User: The target is the lipoyl-binding domain of glycine cleavage system H protein from Nostoc sp.

Target sequence: IATIGITEFAVDQLGDVVFLELPDIGDLLTKGDTFGSIESVKAVENLNAPITGTVVERNEILVESPEAVADDPYGEGWFLKVR

Starting nanobody: EVQLVESGGGLVQPGGSLRLSCAASGRTSSIKSMAWYRQAPGKGRELVAGINSGGRTDYADSVKGRFTISRDNAKNTLYLQMNSLRPEDTAVYYCAASEYFLTRGRFGSERLYNYWGQGTLVTVSS

Predicted structure:
Amino acid sequence: IATIGITEFAVDQLGDVVFLELPDIGDLLTKGDTFGSIESVKAVENLNAPITGTVVERNEILVESPEAVADDPYGEGWFLKVR
Amino acid sequence: EVQLVESGGGLVQPGGSLRLSCAASGRTSSIKSMAWYRQAPGKGRELVAGINSGGRTDYADSVKGRFTISRDNAKNTLYLQMNSLRPEDTAVYYCAASEYFLTRGRFGSERLYNYWGQGTLVTVSS
Repeated sequence: IATIGITEFAVDQLGDVVFLELPDIGDLLTKGDTFGSIESVKAVENLNAPITGTVVERNEILVESPEAVADDPYGEGWFLKVR
Repeated sequence: EVQLVESGGGLVQPGGSLRLSCAASGRTSSIKSMAWYRQAPGKGRELVAGINSGGRTDYADSVKGRFTISRDNAKNTLYLQMNSLRPEDTAVYYCAASEYFLTRGRFGSERLYNYWGQGTLVTVSS
């Protein structure tokens, strides 16, 4: 089980995050493919899968409150858990 | 740069069917989402259906169960199968493409679409 979060992506200066688009539990990620996007007040950025695997957990709290992703990128700011 | 060209519009009787096509050309590898929008006379442009590169789709409530969006990635072509057409479906239908991966109803966020076709007219009338 691997955890994917903002630290997997080189988006150091996002500013306030307003939307986070993530796949559903059960979806297959393929390394290098776009699987989601993140929108801040500055820009919209696509999220490319760092690994191949199936989504087994999705951080619904972060999807509901995406502004928190910048506050705790190593802890509470995880996006997905992938097998 | 991406170009989008719609085809398949025309005159059809109520209850009939049409299939719209949108051929994408140019730097199509940058496209992560596509959609069909429509604009009826005197109305604003509205989302009909959207699809992303992961295969997720969404539809306007007024067309659910009647319209099907699909995409042939090998041909870079977006389709809209329209069944059980009604006079209120009369509009110019536009193909739109976005470089952003969209879900959760954000297919209807018109500002996020980078490329637009010129439109194809669909008229549903006796």

Where is the site?

Reply: It spans strands and adjoining loops, mixing acidic target residues (Glu21, Asp24, Asp27, Glu39) with hydrophobic ones (Phe19, Phe35, Val44). All structures and binding outcomes here are computed predictions, not measurements. Numbering runs sequentially along each chain, without an antibody scheme. The starting nanobody, our first parent, cannot be placed reliably on the target.

User: What does p.Arg56Lys + p.Glu99Leu do to the nanobody?

Reply: The pair is predicted to improve binding and becomes the parent. A pose emerges, with Lys56 in CDR2 forming salt bridges to target Asp24 and Asp27, and the Leu99 backbone in CDR3 hydrogen-bonding to target Asn46. Removing a negative charge may suit this acidic site, but neither replacement is tested alone.

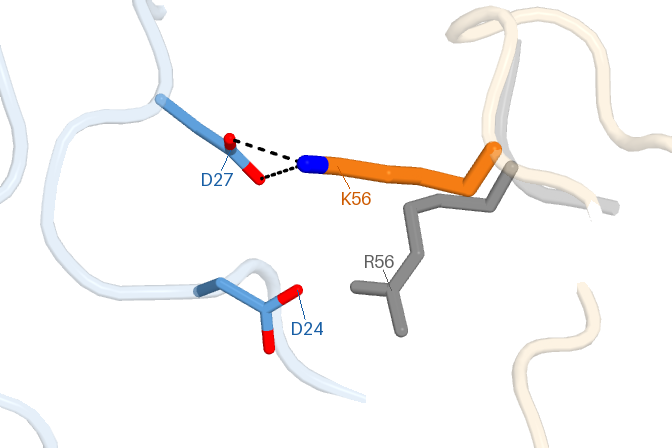
The p.Arg56Lys replacement beside target Asp24 and Asp27, with the old side chain gray, the new orange and target residues blue. Only one of the repeated predictions is pictured each time, with dashes for its possible hydrogen bonds; the text counts only contacts that most of the models share.

User: What about p.Tyr100Gly?

Reply: It is predicted to be strongly deleterious, so the parent stays. Tyr100 in CDR3 rests against target Val44, and with glycine no reliable pose remains. Lost packing and a floppier loop are both plausible causes.

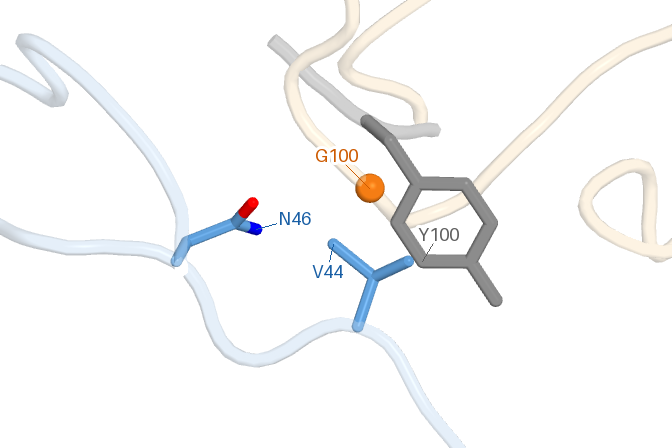
The p.Tyr100Gly replacement with target Val44 and Asn46.

User: And p.Ser53Asn + p.Gly54Leu?

Reply: This design is predicted to bind more tightly, and both replacements carry forward. Neither old CDR2 residue has a steady contact. Now Asn53 hydrogen-bonds to the backbone of target Thr34, while Leu54 grazes target Pro23, Phe35 and their neighbors. Either could contribute, although binder Thr103 loses its hydrogen bond to target Glu21.

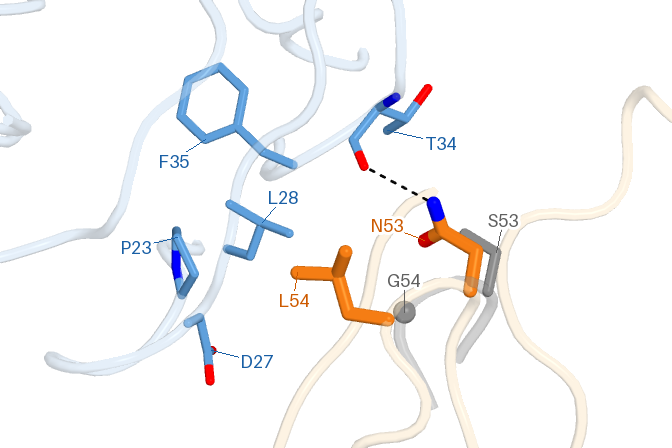
The p.Ser53Asn + p.Gly54Leu pair with target Pro23, Asp27, Leu28, Thr34 and Phe35.

User: How does p.Leu54Gly + p.Tyr100His fare?

Reply: It is predicted to impair binding severely and is dropped. The light contacts of Leu54 and the tyrosine against target Val44 are removed together, and the binder can no longer be placed with confidence. This step cannot separate the two effects.

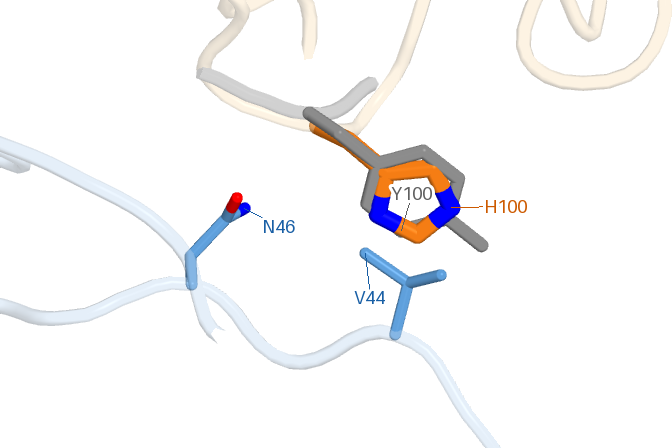
The p.Tyr100His replacement with target Val44 and Asn46.

User: What happens with p.Lys56Asp + p.Tyr100Asn?

Reply: The step is predicted to be neutral, leaving the parent unchanged. Asp56 trades the salt bridges for a like charge near target Asp24 and Asp27. However, Asn100 keeps the contact with target Val44 and adds a hydrogen bond to target Asn46, while binder Leu54 packs more closely. These gains may offset the repulsion.

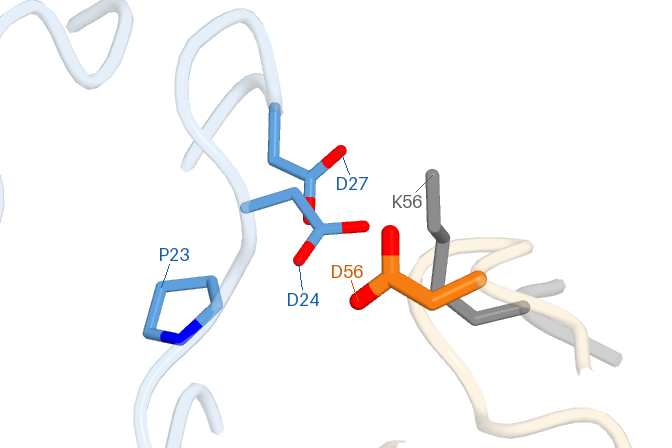
The p.Lys56Asp replacement with target Pro23, Asp24 and Asp27.

User: And p.Leu54Val + p.Phe101Trp?

Reply: Predicted binding is about the same, so neither is kept. In CDR3, Trp101 retains phenylalanine's contacts with target Glu21, Phe35 and Gly36 and also reaches Leu22 and Thr34. The shorter Val54 only brushes target Thr34. Binder Asn53 loses its hydrogen bond and binder Arg106 its salt bridge to target Glu21, perhaps cancelling any gain from the larger ring.

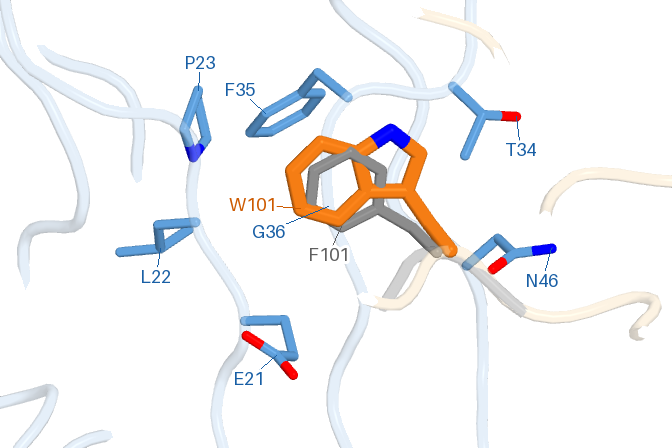
The p.Phe101Trp replacement with target Glu21, Leu22, Thr34, Phe35 and Gly36.

User: What about p.Lys56Arg + p.Tyr100His?

Reply: This variant is predicted to bind more weakly and is set aside. Arg56 still pairs with target Asp24 and Asp27, and His100 still lies against target Val44. Such similar contacts do not explain the decline.

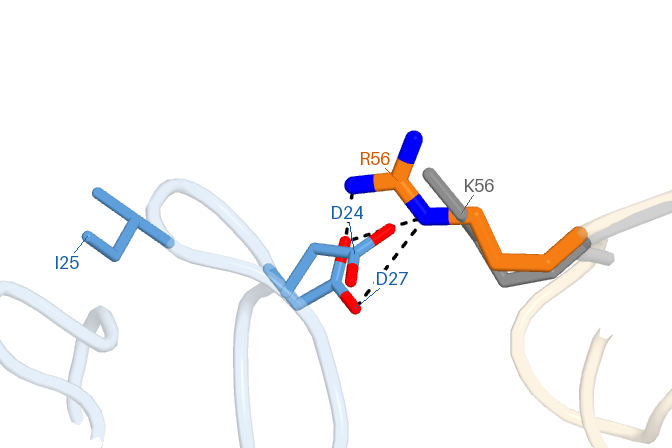
The p.Lys56Arg replacement with target Asp24, Ile25 and Asp27.

User: How about p.Lys56Thr + p.Arg106Val?

Reply: Together they are predicted to be neutral, and the parent stands. Thr56 gives up the salt bridges to target Asp24 and Asp27. Val106 in CDR3 gives up those to target Glu21 and Glu39 but still packs against Phe19 and Glu21. New contacts from binder Leu54, Phe101 and Thr103 may compensate, or these bridges may contribute little overall.

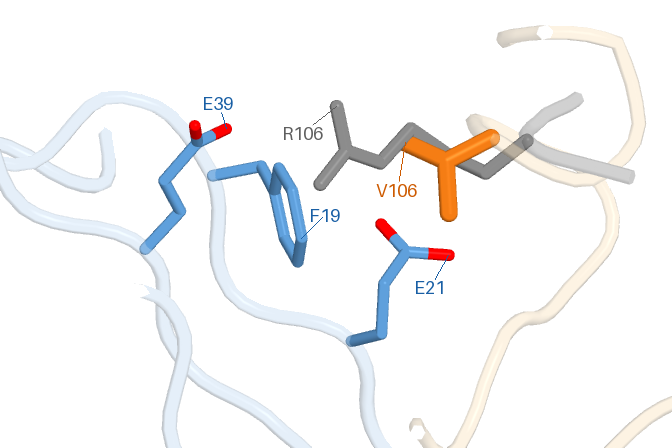
The p.Arg106Val replacement with target Phe19, Glu21 and Glu39.

User: What does p.Leu54Phe + p.Arg111Lys do?

Reply: It is predicted to impair binding and is not kept. Phe54 settles against target Pro23, Asp27, Leu29 and Phe35, and Lys111 in CDR3 preserves the salt bridge to target Glu39. Yet binder Asn53 loses its hydrogen bond, and binder Arg104 its bridge to target Asp24. The bulkier ring may shift the loops.

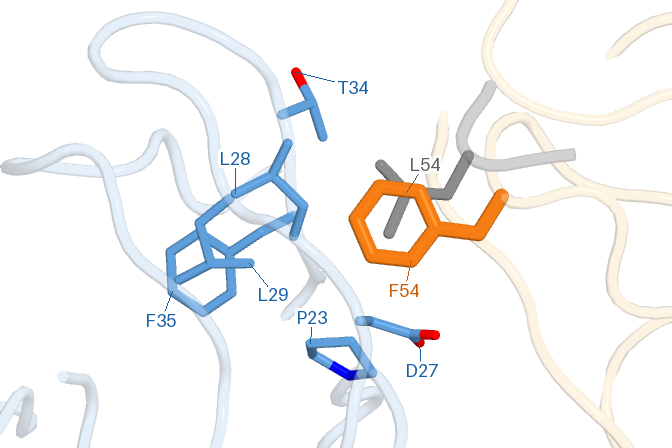
The p.Leu54Phe replacement with target Pro23, Asp27, Leu29 and Phe35.

User: And p.Leu99Glu + p.Asn114Asp?

Reply: The pair is predicted to be deleterious, so the parent remains. Position 99 keeps its backbone hydrogen bond to target Asn46, and position 114 in CDR3 has no lasting contact before or after. Binder Arg104 loses its bridge to target Asp24. Extra negative charge may be unfavorable near this acidic surface.

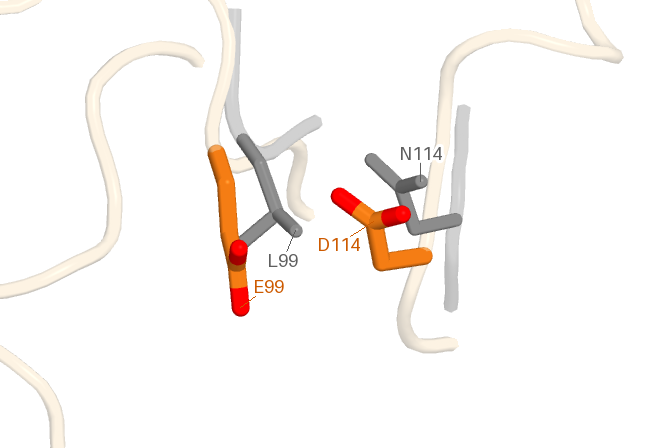
The p.Leu99Glu + p.Asn114Asp pair, with no target residue near enough to draw.

User: What about p.Lys56Arg + p.Leu99Glu?

Reply: Predicted binding is probably weaker, and this return to the starting residues is dropped. The salt bridges from position 56 and the backbone hydrogen bond from position 99 persist, so the contacts offer no clear cause. The charge of Glu99 is again a possibility.

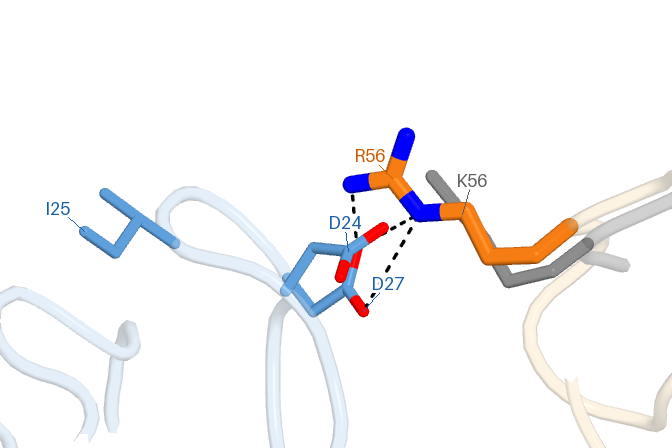
The p.Lys56Arg replacement beside target Asp24, Ile25 and Asp27.

User: How does p.Asn53Tyr fare?

Reply: The design is predicted to bind more weakly, so Asn53 stays. Tyrosine also hydrogen-bonds to the backbone of target Thr34 and adds packing there. However, binder Lys56 loses its bridge to target Asp24, and binder Phe101 shifts its packing from target Glu21 to Thr34. The large ring may displace its neighbors.

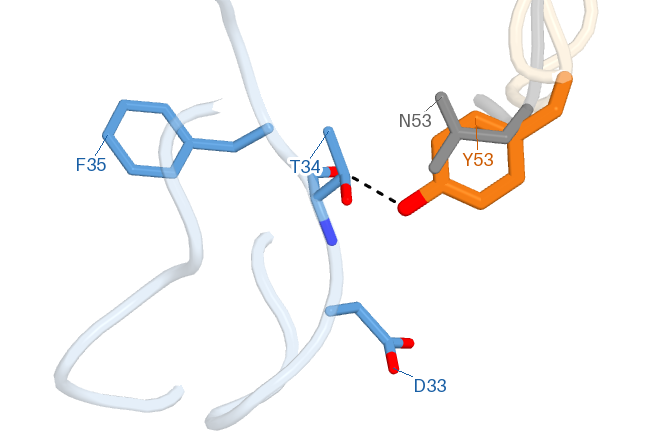
The p.Asn53Tyr replacement with target Asp33, Thr34 and Phe35.

User: And p.Lys56Tyr + p.Tyr100Gln?

Reply: This step is predicted to be strongly deleterious and is discarded. It removes both the positive charge facing target Asp24 and Asp27 and the ring against target Val44. No dependable pose remains to show which loss matters more.

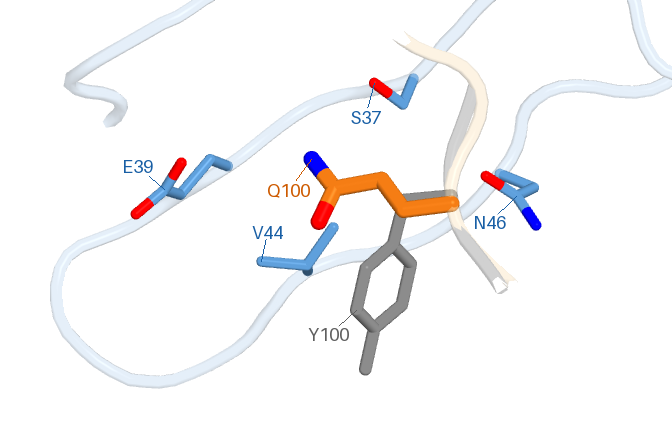
The p.Tyr100Gln replacement with target Ser37, Glu39, Val44 and Asn46.

User: What happens with p.Leu99His + p.Phe101Ser?

Reply: These are predicted to impair binding, and the parent is retained. Both positions keep their backbone hydrogen bonds, but the small Ser101 packs only against target Gly36, leaving Glu21 and Phe35. Losing the aromatic surface is a likely cause, though His99 may contribute.

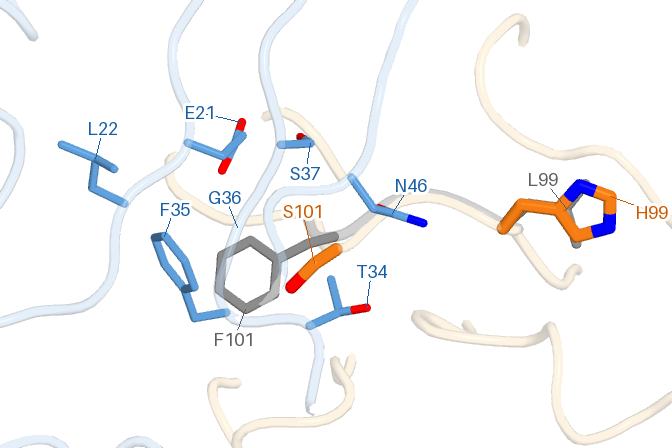
The p.Leu99His + p.Phe101Ser pair with target Glu21, Phe35, Gly36, Ser37 and Asn46.

User: What about p.Thr103Arg?

Reply: It is predicted to be beneficial and joins the parent. Thr103 in CDR3 only skims target Glu21 and Leu22. Arg103 hydrogen-bonds through its backbone to Glu21, bonds to the backbone of Leu22 and forms a salt bridge with target Asp24. These gains apparently outweigh its closeness to the target's positive Arg58 and the loss of binder Arg106's bridge to Glu21.

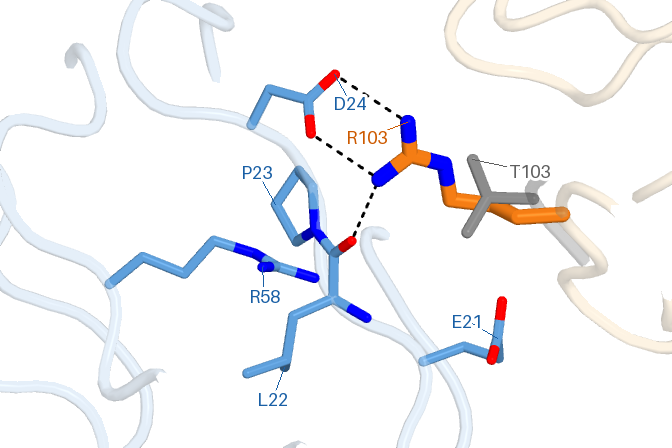
The p.Thr103Arg replacement with target Glu21, Leu22, Pro23, Asp24 and Arg58.

User: Which design is best overall?

Reply: The one carrying p.Ser53Asn + p.Gly54Leu + p.Arg56Lys + p.Glu99Leu + p.Thr103Arg. It is predicted to bind far more tightly than the start, with moderate confidence in the modelled interface.

Final sequence: EVQLVESGGGLVQPGGSLRLSCAASGRTSSIKSMAWYRQAPGKGRELVAGINNLGKTDYADSVKGRFTISRDNAKNTLYLQMNSLRPEDTAVYYCAASLYFLRRGRFGSERLYNYWGQGTLVTVSS

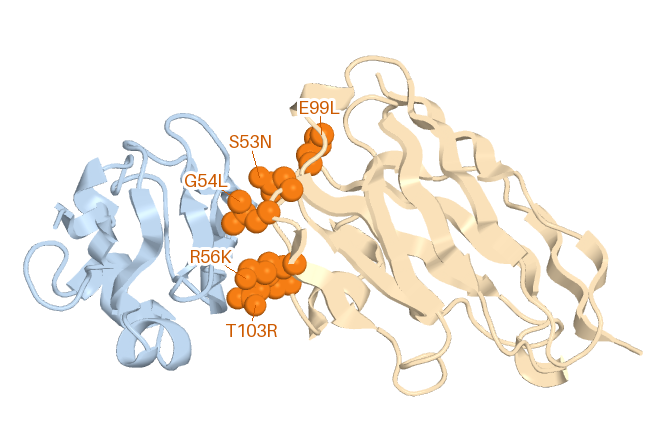
The whole final complex, with the target pale blue, the binder pale orange and side chains that differ from the start as orange spheres.

User: What does this target want from a binder?

Reply: The predictions favor a CDR3 that hydrogen-bonds to target Ser37 and Asn46 through its backbone around positions 99 to 101, with leucine at 99 and an aromatic ring at 101 over target Phe35 and Gly36. Tyrosine at 100 suits target Val44, though asparagine is tolerated in one pairing. Binder arginines 103 and 104 meet target Asp24, while 106 and 111 meet target Glu39. Only Arg103 has its benefit shown in isolation.

In CDR2, the predictions favor compact, polar Asn53, aliphatic Leu54 and lysine at 56, although the salt bridges from 56 and 106 appear dispensable when other contacts form. They argue against tyrosine at 53 and glycine at 100. With less certainty, because the replacements come in pairs, they also disfavor phenylalanine at 54, histidine or glutamine at 100, serine at 101 and added acidic residues in CDR3.